The binder covers a largely helical surface of a DivIVA domain-containing protein from Nonomuraea. Two helical stretches of the target present a patch of alanines and larger nonpolar side chains, interspersed with charged and polar residues. The binder, a 71-residue minibinder, meets this patch with its first and third helices. All structures and all effects on binding described here are computational predictions, not measurements.

Target sequence: MRSGYDPAEVDALIGRIESTLGRGMPTVEPVTADDVRRATFRAKRGGYVETAVDFALEAFVVALETQAKRPVRLAMAEPTGEMLREEWFETQAARVERVAFRPGRMGTGYNEDEIDAFLDRIVATLRGTTDFPVTAKEVRAAKFSTVLFRSGYLIADVDSFLAGIADVLEQRR

Starting binder sequence: NNLPERLLSLLETIIEQFFSPDSKEYKRTMKRLDRARKALKSGDEREFERNFKKFVKALIRDLREKMKEEQ

Co-folded model of the target and the binder:
Amino acid sequence: MRSGYDPAEVDALIGRIESTLGRGMPTVEPVTADDVRRATFRAKRGGYVETAVDFALEAFVVALETQAKRPVRLAMAEPTGEMLREEWFETQAARVERVAFRPGRMGTGYNEDEIDAFLDRIVATLRGTTDFPVTAKEVRAAKFSTVLFRSGYLIADVDSFLAGIADVLEQRR
Amino acid sequence: NNLPERLLSLLETIIEQFFSPDSKEYKRTMKRLDRARKALKSGDEREFERNFKKFVKALIRDLREKMKEEQ
């Protein structure tokens, strides 16, 4: 049985990478590309094949670098402590206020007024300034008019953004 | 947890996160991922290693090109 990387140590790092890239429950302790580069593992009989692990980690390093250069994802790690939650929800509200969607293709796109009004309701919900908050279920079920002969918001951009908002709203409950 | 399957699943998540399903990058990296999965299921370690290396190298190239476009 050949020596390889300690499975427990590799699994722990992979779990942190999964959380950082958004595949599982978010964590407040994200891993950076540099953390992955500096990672070392003890040798263990019957451990993971080193070359396969090393190749995968190189891809994860590049993915983490690419993610770090993008705007902060709307669905962030679950906050710890009540103050972090309040700040996190306010950060999400500010993001919704500042969101910009690409214009839709000629003749198609969501009605901008309907989207803007819905986003205003979401902001009020995240800030706790409405008696009629929007739920995750409501966001997922929302339907909007399309425009045929004028510019609207690109449907794919809106749908993707709202899917992330639904996840944020589930965390408020 | 089977590490090779876990690594492939995480790399698939990366493809989904960074590339549109309509893009040529998505289509070709998913084909390479599928080849690596087939080799893994067949139990042929040499075939898996070969396909996994090709897949990872191509994915890294595509991710780096994506990062340059977003600069």

In the starting model, binder helix 1 lays Leu7, Leu10, Leu11 and Ile14 around target Phe60, while binder Arg6 pairs with target Asp11 and Glu18. Helix 3 runs along the target from Ala52 to Arg70. Each trial is made from and compared with the baseline, the best design up to that point.

## Trial 1: M67W

M67W, near the end of helix 3, is computed to be unfavorable. Methionine rests against target Lys69, and tryptophan does the same, so the larger ring finds no new partner. The contacts do not explain the decline, and the starting design remains the baseline.

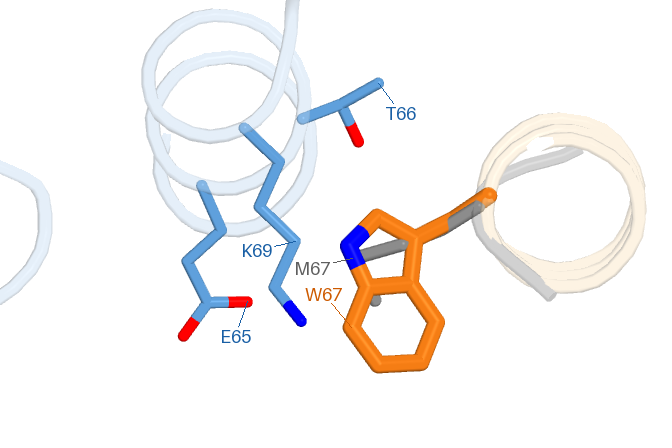
M67W beside target Glu65, Thr66 and Lys69, with the old side chain in gray, the new one in orange and target residues in blue. In every panel, a dashed line is a polar contact in that particular model; the text follows the consensus of the predictions, so the two can differ.

## Trial 2: L63W

The helix 3 substitution L63W is computed to be unfavorable. Tryptophan keeps leucine's contacts with target Val62 and Ala63, and binder Phe52 gains one with target Phe55. Helix 1, however, loses contacts from Leu10 to target Ile17 and from Phe18 to target Ala63, along with the hydrogen bond from Gln17 to target Gln67. The bulky ring may disturb how the neighboring helix sits.

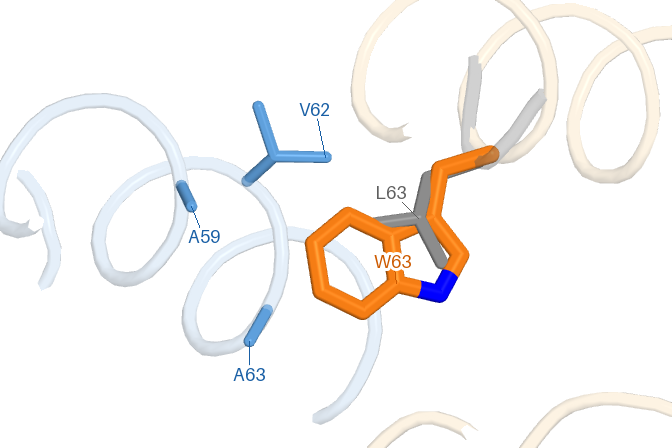
L63W with target Ala59, Val62 and Ala63, the old binder overlaid on the new pose.

## Trial 3: R64Y

For R64Y, also in helix 3, the effect is computed to be unfavorable. Both side chains lie against target Val62. Exchanging a flexible, charged residue for an aromatic one adds no partner, and the contacts leave the penalty unexplained.

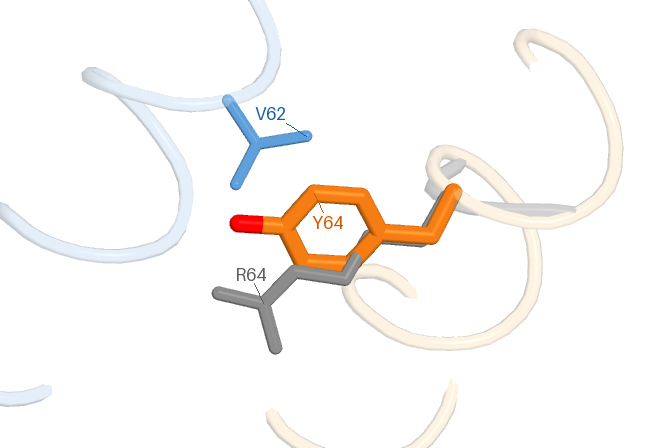
R64Y next to target Val62, with the old binder superposed on the new pose.

## Trial 4: E49Q

E49Q is computed to be neutral and is not kept. This helix 3 position lies at the margin of the interface, where glutamate grazes target Thr51 and glutamine grazes target Val49. Its negative charge seems to matter little.

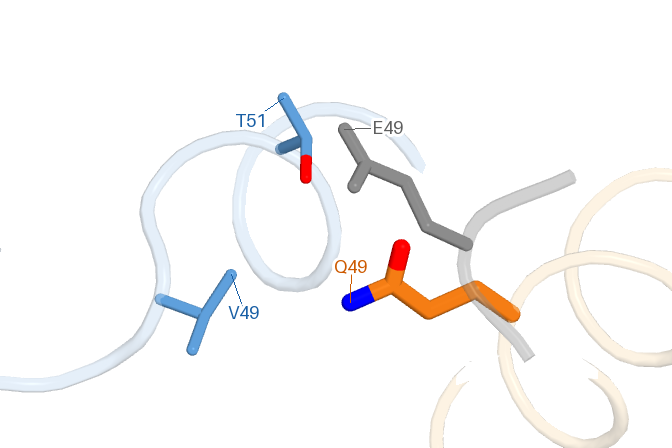
E49Q near target Val49 and Thr51.

## Trial 5: L63A

Shortening a helix 3 side chain with L63A is computed to be unfavorable. Leucine covers target Val62 and Ala63, whereas alanine scarcely reaches Val62. Binder Gln17 and Phe18 also lose their contacts with target Gln67. Since both alanine and tryptophan fare worse, the site appears to suit a nonpolar side chain of intermediate size.

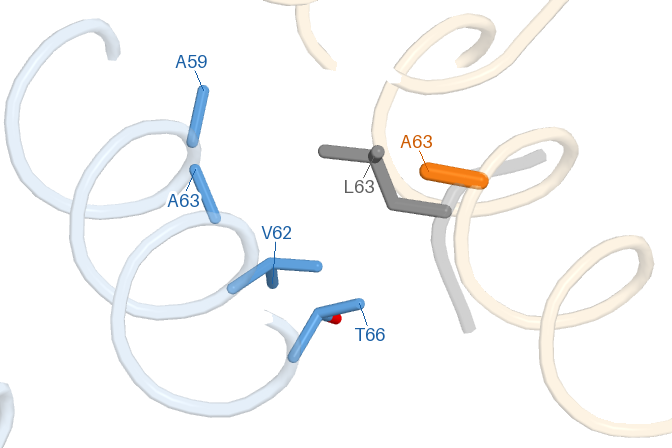
L63A among target Ala59, Val62, Ala63 and Thr66.

## Trial 6: L11E, I60L, L63Y and E70D

Together, L11E, I60L, L63Y and E70D are computed to be strongly unfavorable. In the baseline, binder Leu11 touches target Phe60, binder Ile60 and Leu63 share target Val62, and binder Glu70 forms a salt bridge with target Arg70. The variant cannot be placed reliably on the target, so its contacts are unknown. A carboxylate beside the target's phenyl ring is a plausible liability, but no single substitution can be blamed.

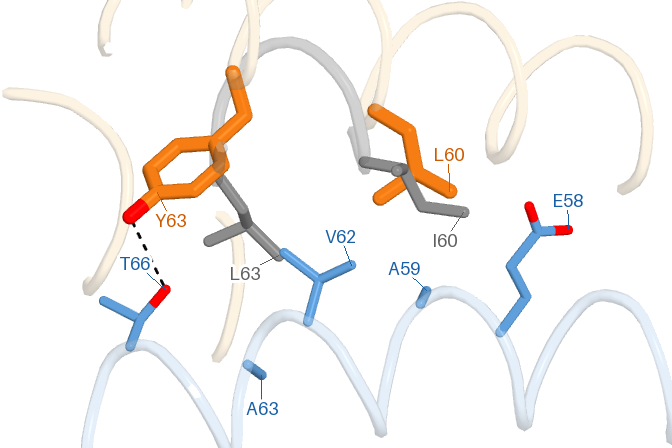
I60L and L63Y with target Glu58, Ala59, Val62, Ala63 and Thr66.

## Trial 7: L11M

L11M, in helix 1, is computed to be favorable and gives a new baseline. Methionine retains leucine's contact with target Phe60 and also reaches target Ala56. Elsewhere, binder Asn1 gains a hydrogen bond to target Tyr48, and binder Arg6 settles against target Glu18. The longer, unbranched side chain probably follows this nonpolar surface more closely.

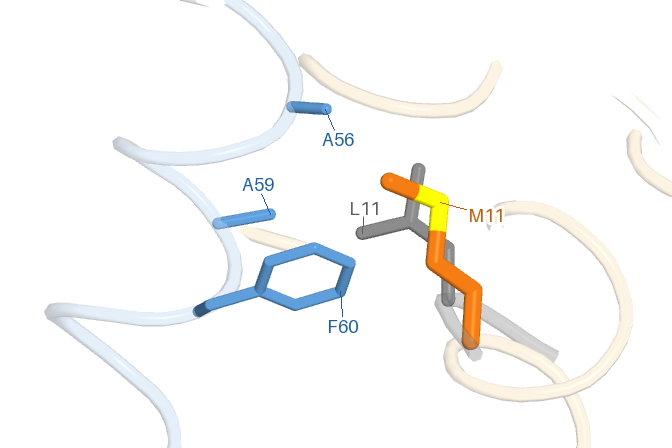
L11M facing target Ala56, Ala59 and Phe60.

## Trial 8: V56K

On the baseline that now carries Met11, V56K is computed to be strongly unfavorable. Lysine at this helix 3 position keeps valine's contact with target Phe55 and adds a salt bridge to target Glu58, while binder Ile60 gains target Val62. Yet binder Arg6 and Leu7 no longer lie against target Glu18 and Ile14, respectively. The new ion pair may not repay the cost of partly burying a charge and loosening helix 1.

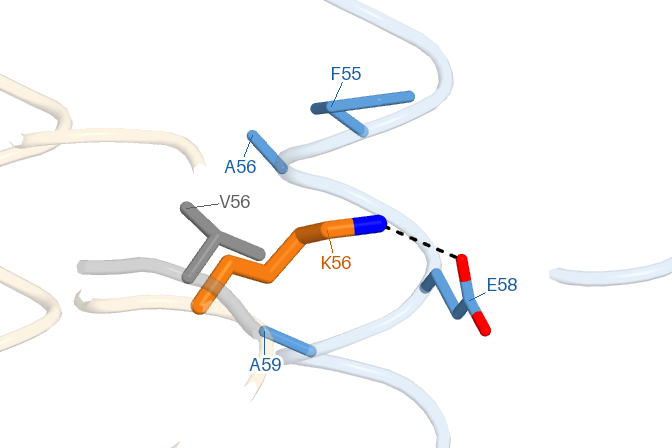
V56K with target Phe55, Ala56, Glu58 and Ala59.

## Trial 9: F52Y

Adding a hydroxyl in helix 3 through F52Y is computed to be favorable. In the baseline, phenylalanine only brushes target Ala52 and Ala56. Tyrosine forms a hydrogen bond to the backbone of target Ala52, which may anchor a loosely engaged ring. Although the bond from binder Asn1 to target Tyr48 disappears, Tyr52 joins Met11 in the baseline.

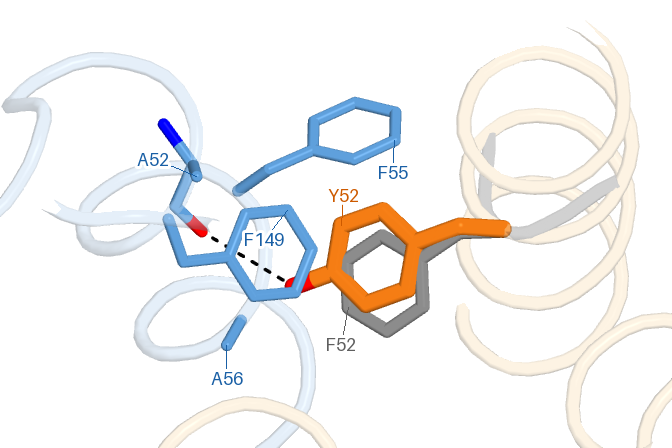
F52Y with target Ala52, Phe55, Ala56 and Phe149, the old binder overlaid on the new pose.

## Trial 10: L3A, M11Y, F18W and E45K

The combination of L3A, M11Y, F18W and E45K is computed to be strongly unfavorable. In helix 1, Ala3 gives up leucine's contact with target Tyr48, Tyr11 keeps methionine's partners, and Trp18 loses target Ala63. Binder position 45 makes no lasting contact in either form. The salt bridge from binder Arg6 to target Asp11 also goes, as does the contact from binder Lys57 to target Phe55. Losses at both ends of helix 1 may add up, though the individual effects cannot be separated.

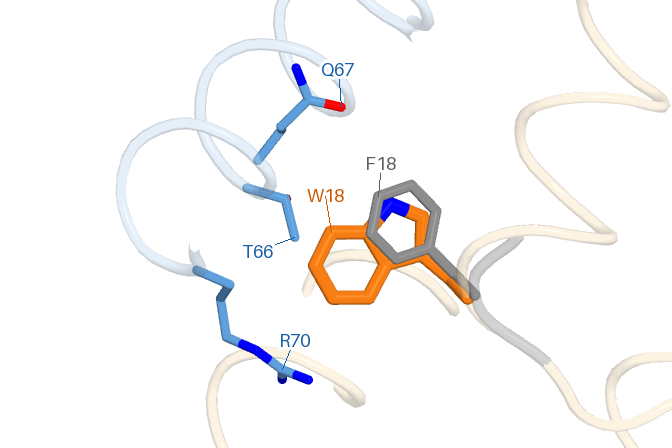
F18W with target Thr66, Gln67 and Arg70, the old binder superposed on the new pose.

## Trial 11: L40G

In helix 2, L40G is computed to be neutral. Neither leucine nor glycine engages the target consistently, which fits the lack of effect. Glycine generally destabilizes helices, but no penalty is evident here. The baseline keeps Leu40.

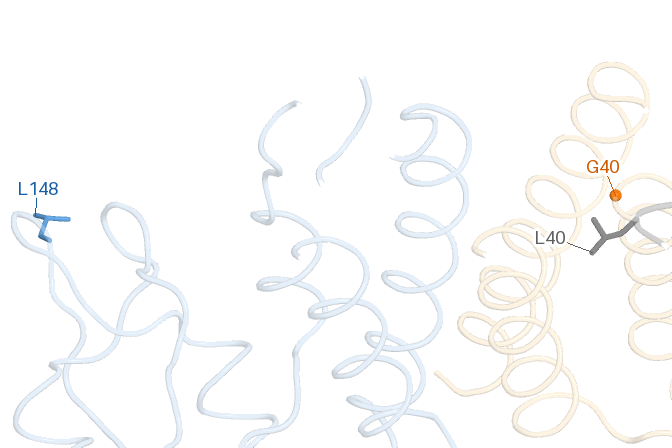
L40G shown with target Leu148.

## Trial 12: L10R

L10R is computed to be strongly unfavorable. Leucine, midway along helix 1, contacts target Ile17, Glu18 and Phe60. Arginine trades target Ile17 for Ile14 and forms a salt bridge with Glu18, and the binder shifts. Binder Arg6 loses its own bridge to that glutamate, and both it and binder Leu7 leave target Ile14, gaining target Tyr48 and Ala52, respectively. The new arginine may compete for an acid that is already paired while fitting poorly into a nonpolar site.

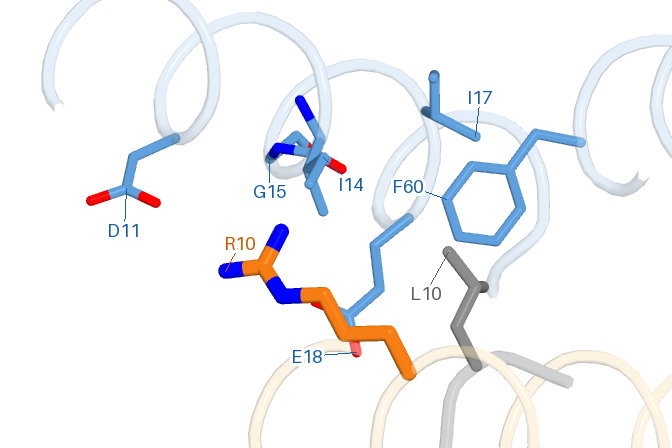
L10R among target Asp11, Ile14, Gly15, Ile17, Glu18 and Phe60.

## Trial 13: I14L, Q17V, K57F and I60R

As a set, I14L, Q17V, K57F and I60R are computed to be strongly unfavorable. Binder Leu14 loses isoleucine's contact with target Leu21, Val17 cannot make glutamine's hydrogen bond to target Gln67, and Phe57 lacks lysine's contact with target Phe55. Binder Arg60 exchanges target Ala59 for Val62 and forms a salt bridge with target Glu58. Binder Leu10 and Phe18 also lose contacts. The added ion pair apparently fails to offset these scattered losses, but the responsible substitution is unresolved.

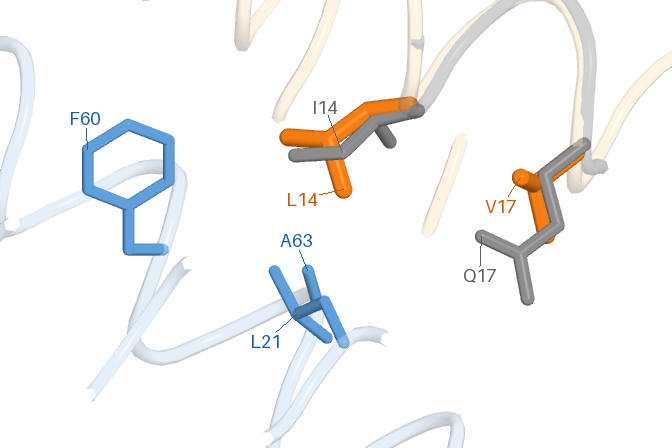
I14L and Q17V with target Leu21, Phe60 and Ala63, the old binder overlaid on the new pose.

## Trial 14: L3I, L10I, Q17M and L63E

The joint effect of L3I, L10I, Q17M and L63E is computed to be strongly unfavorable. The binder shifts: its residue 3 moves from target Tyr48 to Val49 and Ala52, residue 10 from target Ile17 to Ile14, and residue 17 from target Gln67 to Leu21. Binder Glu63 replaces leucine's nonpolar contacts with a hydrogen bond to target Thr66 and a salt bridge to target Lys69. Binder Met11 parts from target Ala56 and Phe60. The set as a whole seems to sacrifice central packing for peripheral contacts.

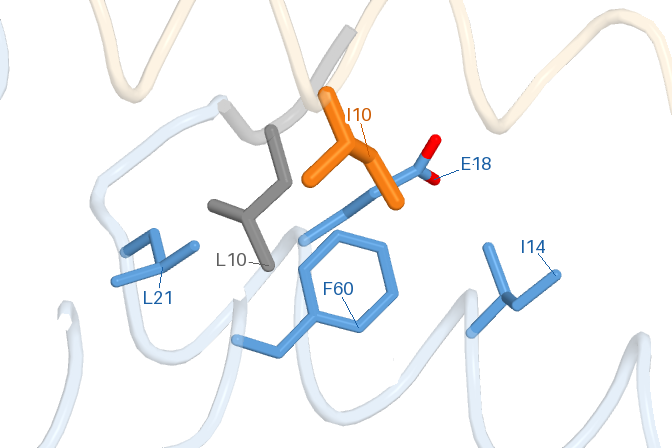
L10I with target Ile14, Glu18, Leu21 and Phe60, the old binder superposed on the new pose.

## Trial 15: F18Y

Adding a hydroxyl in helix 1 through F18Y is computed to be unfavorable. Phenylalanine nestles against target Ala63, Thr66, Gln67 and Arg70. Tyrosine still leans on Thr66 and Arg70 but meets Ala63 and Gln67 through hydrogen bonds to their backbone. Binder Gln17 meanwhile switches its bond from target Gln67 to the backbone of target Leu21. Nonpolar packing may be worth more here than the polar contacts that replace it.

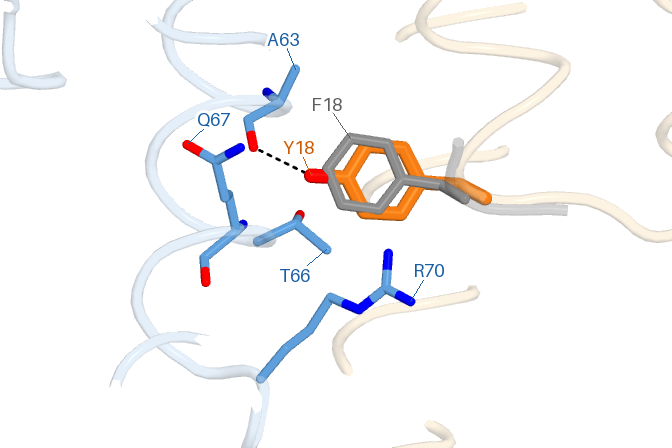
F18Y beside target Ala63, Thr66, Gln67 and Arg70.

## Trial 16: P4F, Q17N, R35K and M67Q

Together, P4F, Q17N, R35K and M67Q are computed to be favorable, and all enter the baseline. Binder Phe4 reaches target Ala52, whereas proline has no stable partner. Binder Asn17 replaces the bond to target Gln67 with one to the backbone of target Leu21, and its own backbone bonds to target Arg70. Position 35, in helix 2, stays off the interface, and binder Gln67 only skims target Glu65, Thr66 and Lys69, where methionine sits more closely. The helix 1 gains could explain the result, but no substitution is tested alone.

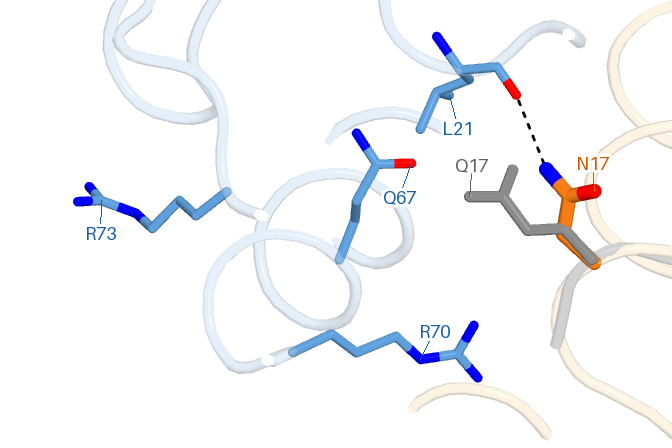
Q17N with target Leu21, Gln67, Arg70 and Arg73.

## Trial 17: F55L

F55L, in binder helix 3, is computed to be neutral and is not adopted. Neither side chain holds a persistent contact with the target. Binder Tyr52 gains target Phe55 and binder Gln67 bonds to target Thr66, while binder Asn17 loses its backbone bond to target Arg70. These indirect changes have no clear net effect.

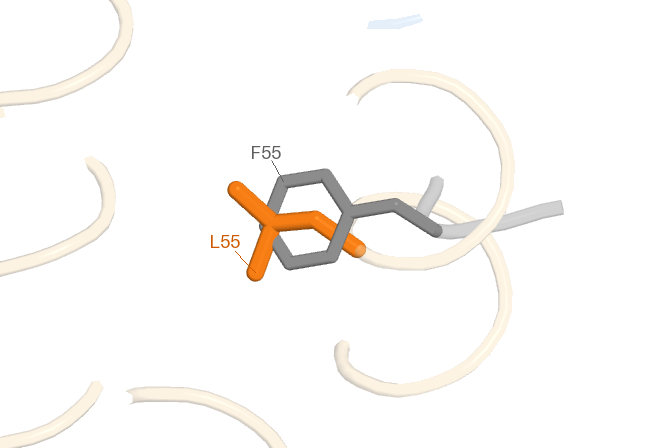
F55L in the binder, with no target residue near enough to be drawn.

## The resulting design and the target's preferences

The best design is that of trial 16, which carries P4F, L11M, Q17N, R35K, F52Y and M67Q. It is computed to be far more favorable than the start, and its interface is predicted with confidence.

Final binder sequence: NNLFERLLSLMETIIENFFSPDSKEYKRTMKRLDKARKALKSGDEREFERNYKKFVKALIRDLREKQKEEQ

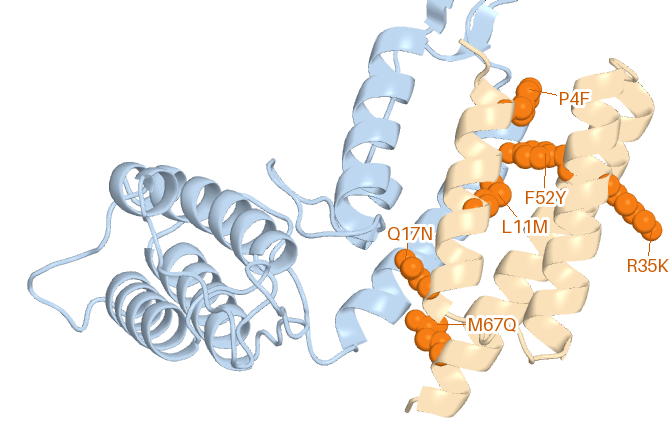
The whole final complex, with the target in pale blue, the binder in pale orange and side chains that differ from the start as orange spheres.

The predictions favor a nonpolar stripe on binder helix 1, with Leu7, Leu10, Met11 and Ile14 surrounding target Phe60 and methionine preferred to leucine at position 11. At one end, binder Arg6 pairs with target Asp11 and Glu18, and binder Leu3 and Phe4 cover target Tyr48 and Ala52. At the other, binder Asn17 supplies hydrogen bonds, and position 18 prefers phenylalanine to tyrosine. On helix 3, the models favor Tyr52 bonded to the target backbone, Val56 against target Phe55, and a medium-sized Leu63 over target Val62 and Ala63.

The predictions disfavor positive charge at binder positions 10 and 56, even when it forms a salt bridge, as well as a much larger or smaller residue at 63 and the aromatic replacements tried at 64 and 67. The substitutions at binder positions 40, 49 and 55 make little difference. Overall, a new polar contact is expected to help most when it leaves the nonpolar packing of helix 1 intact.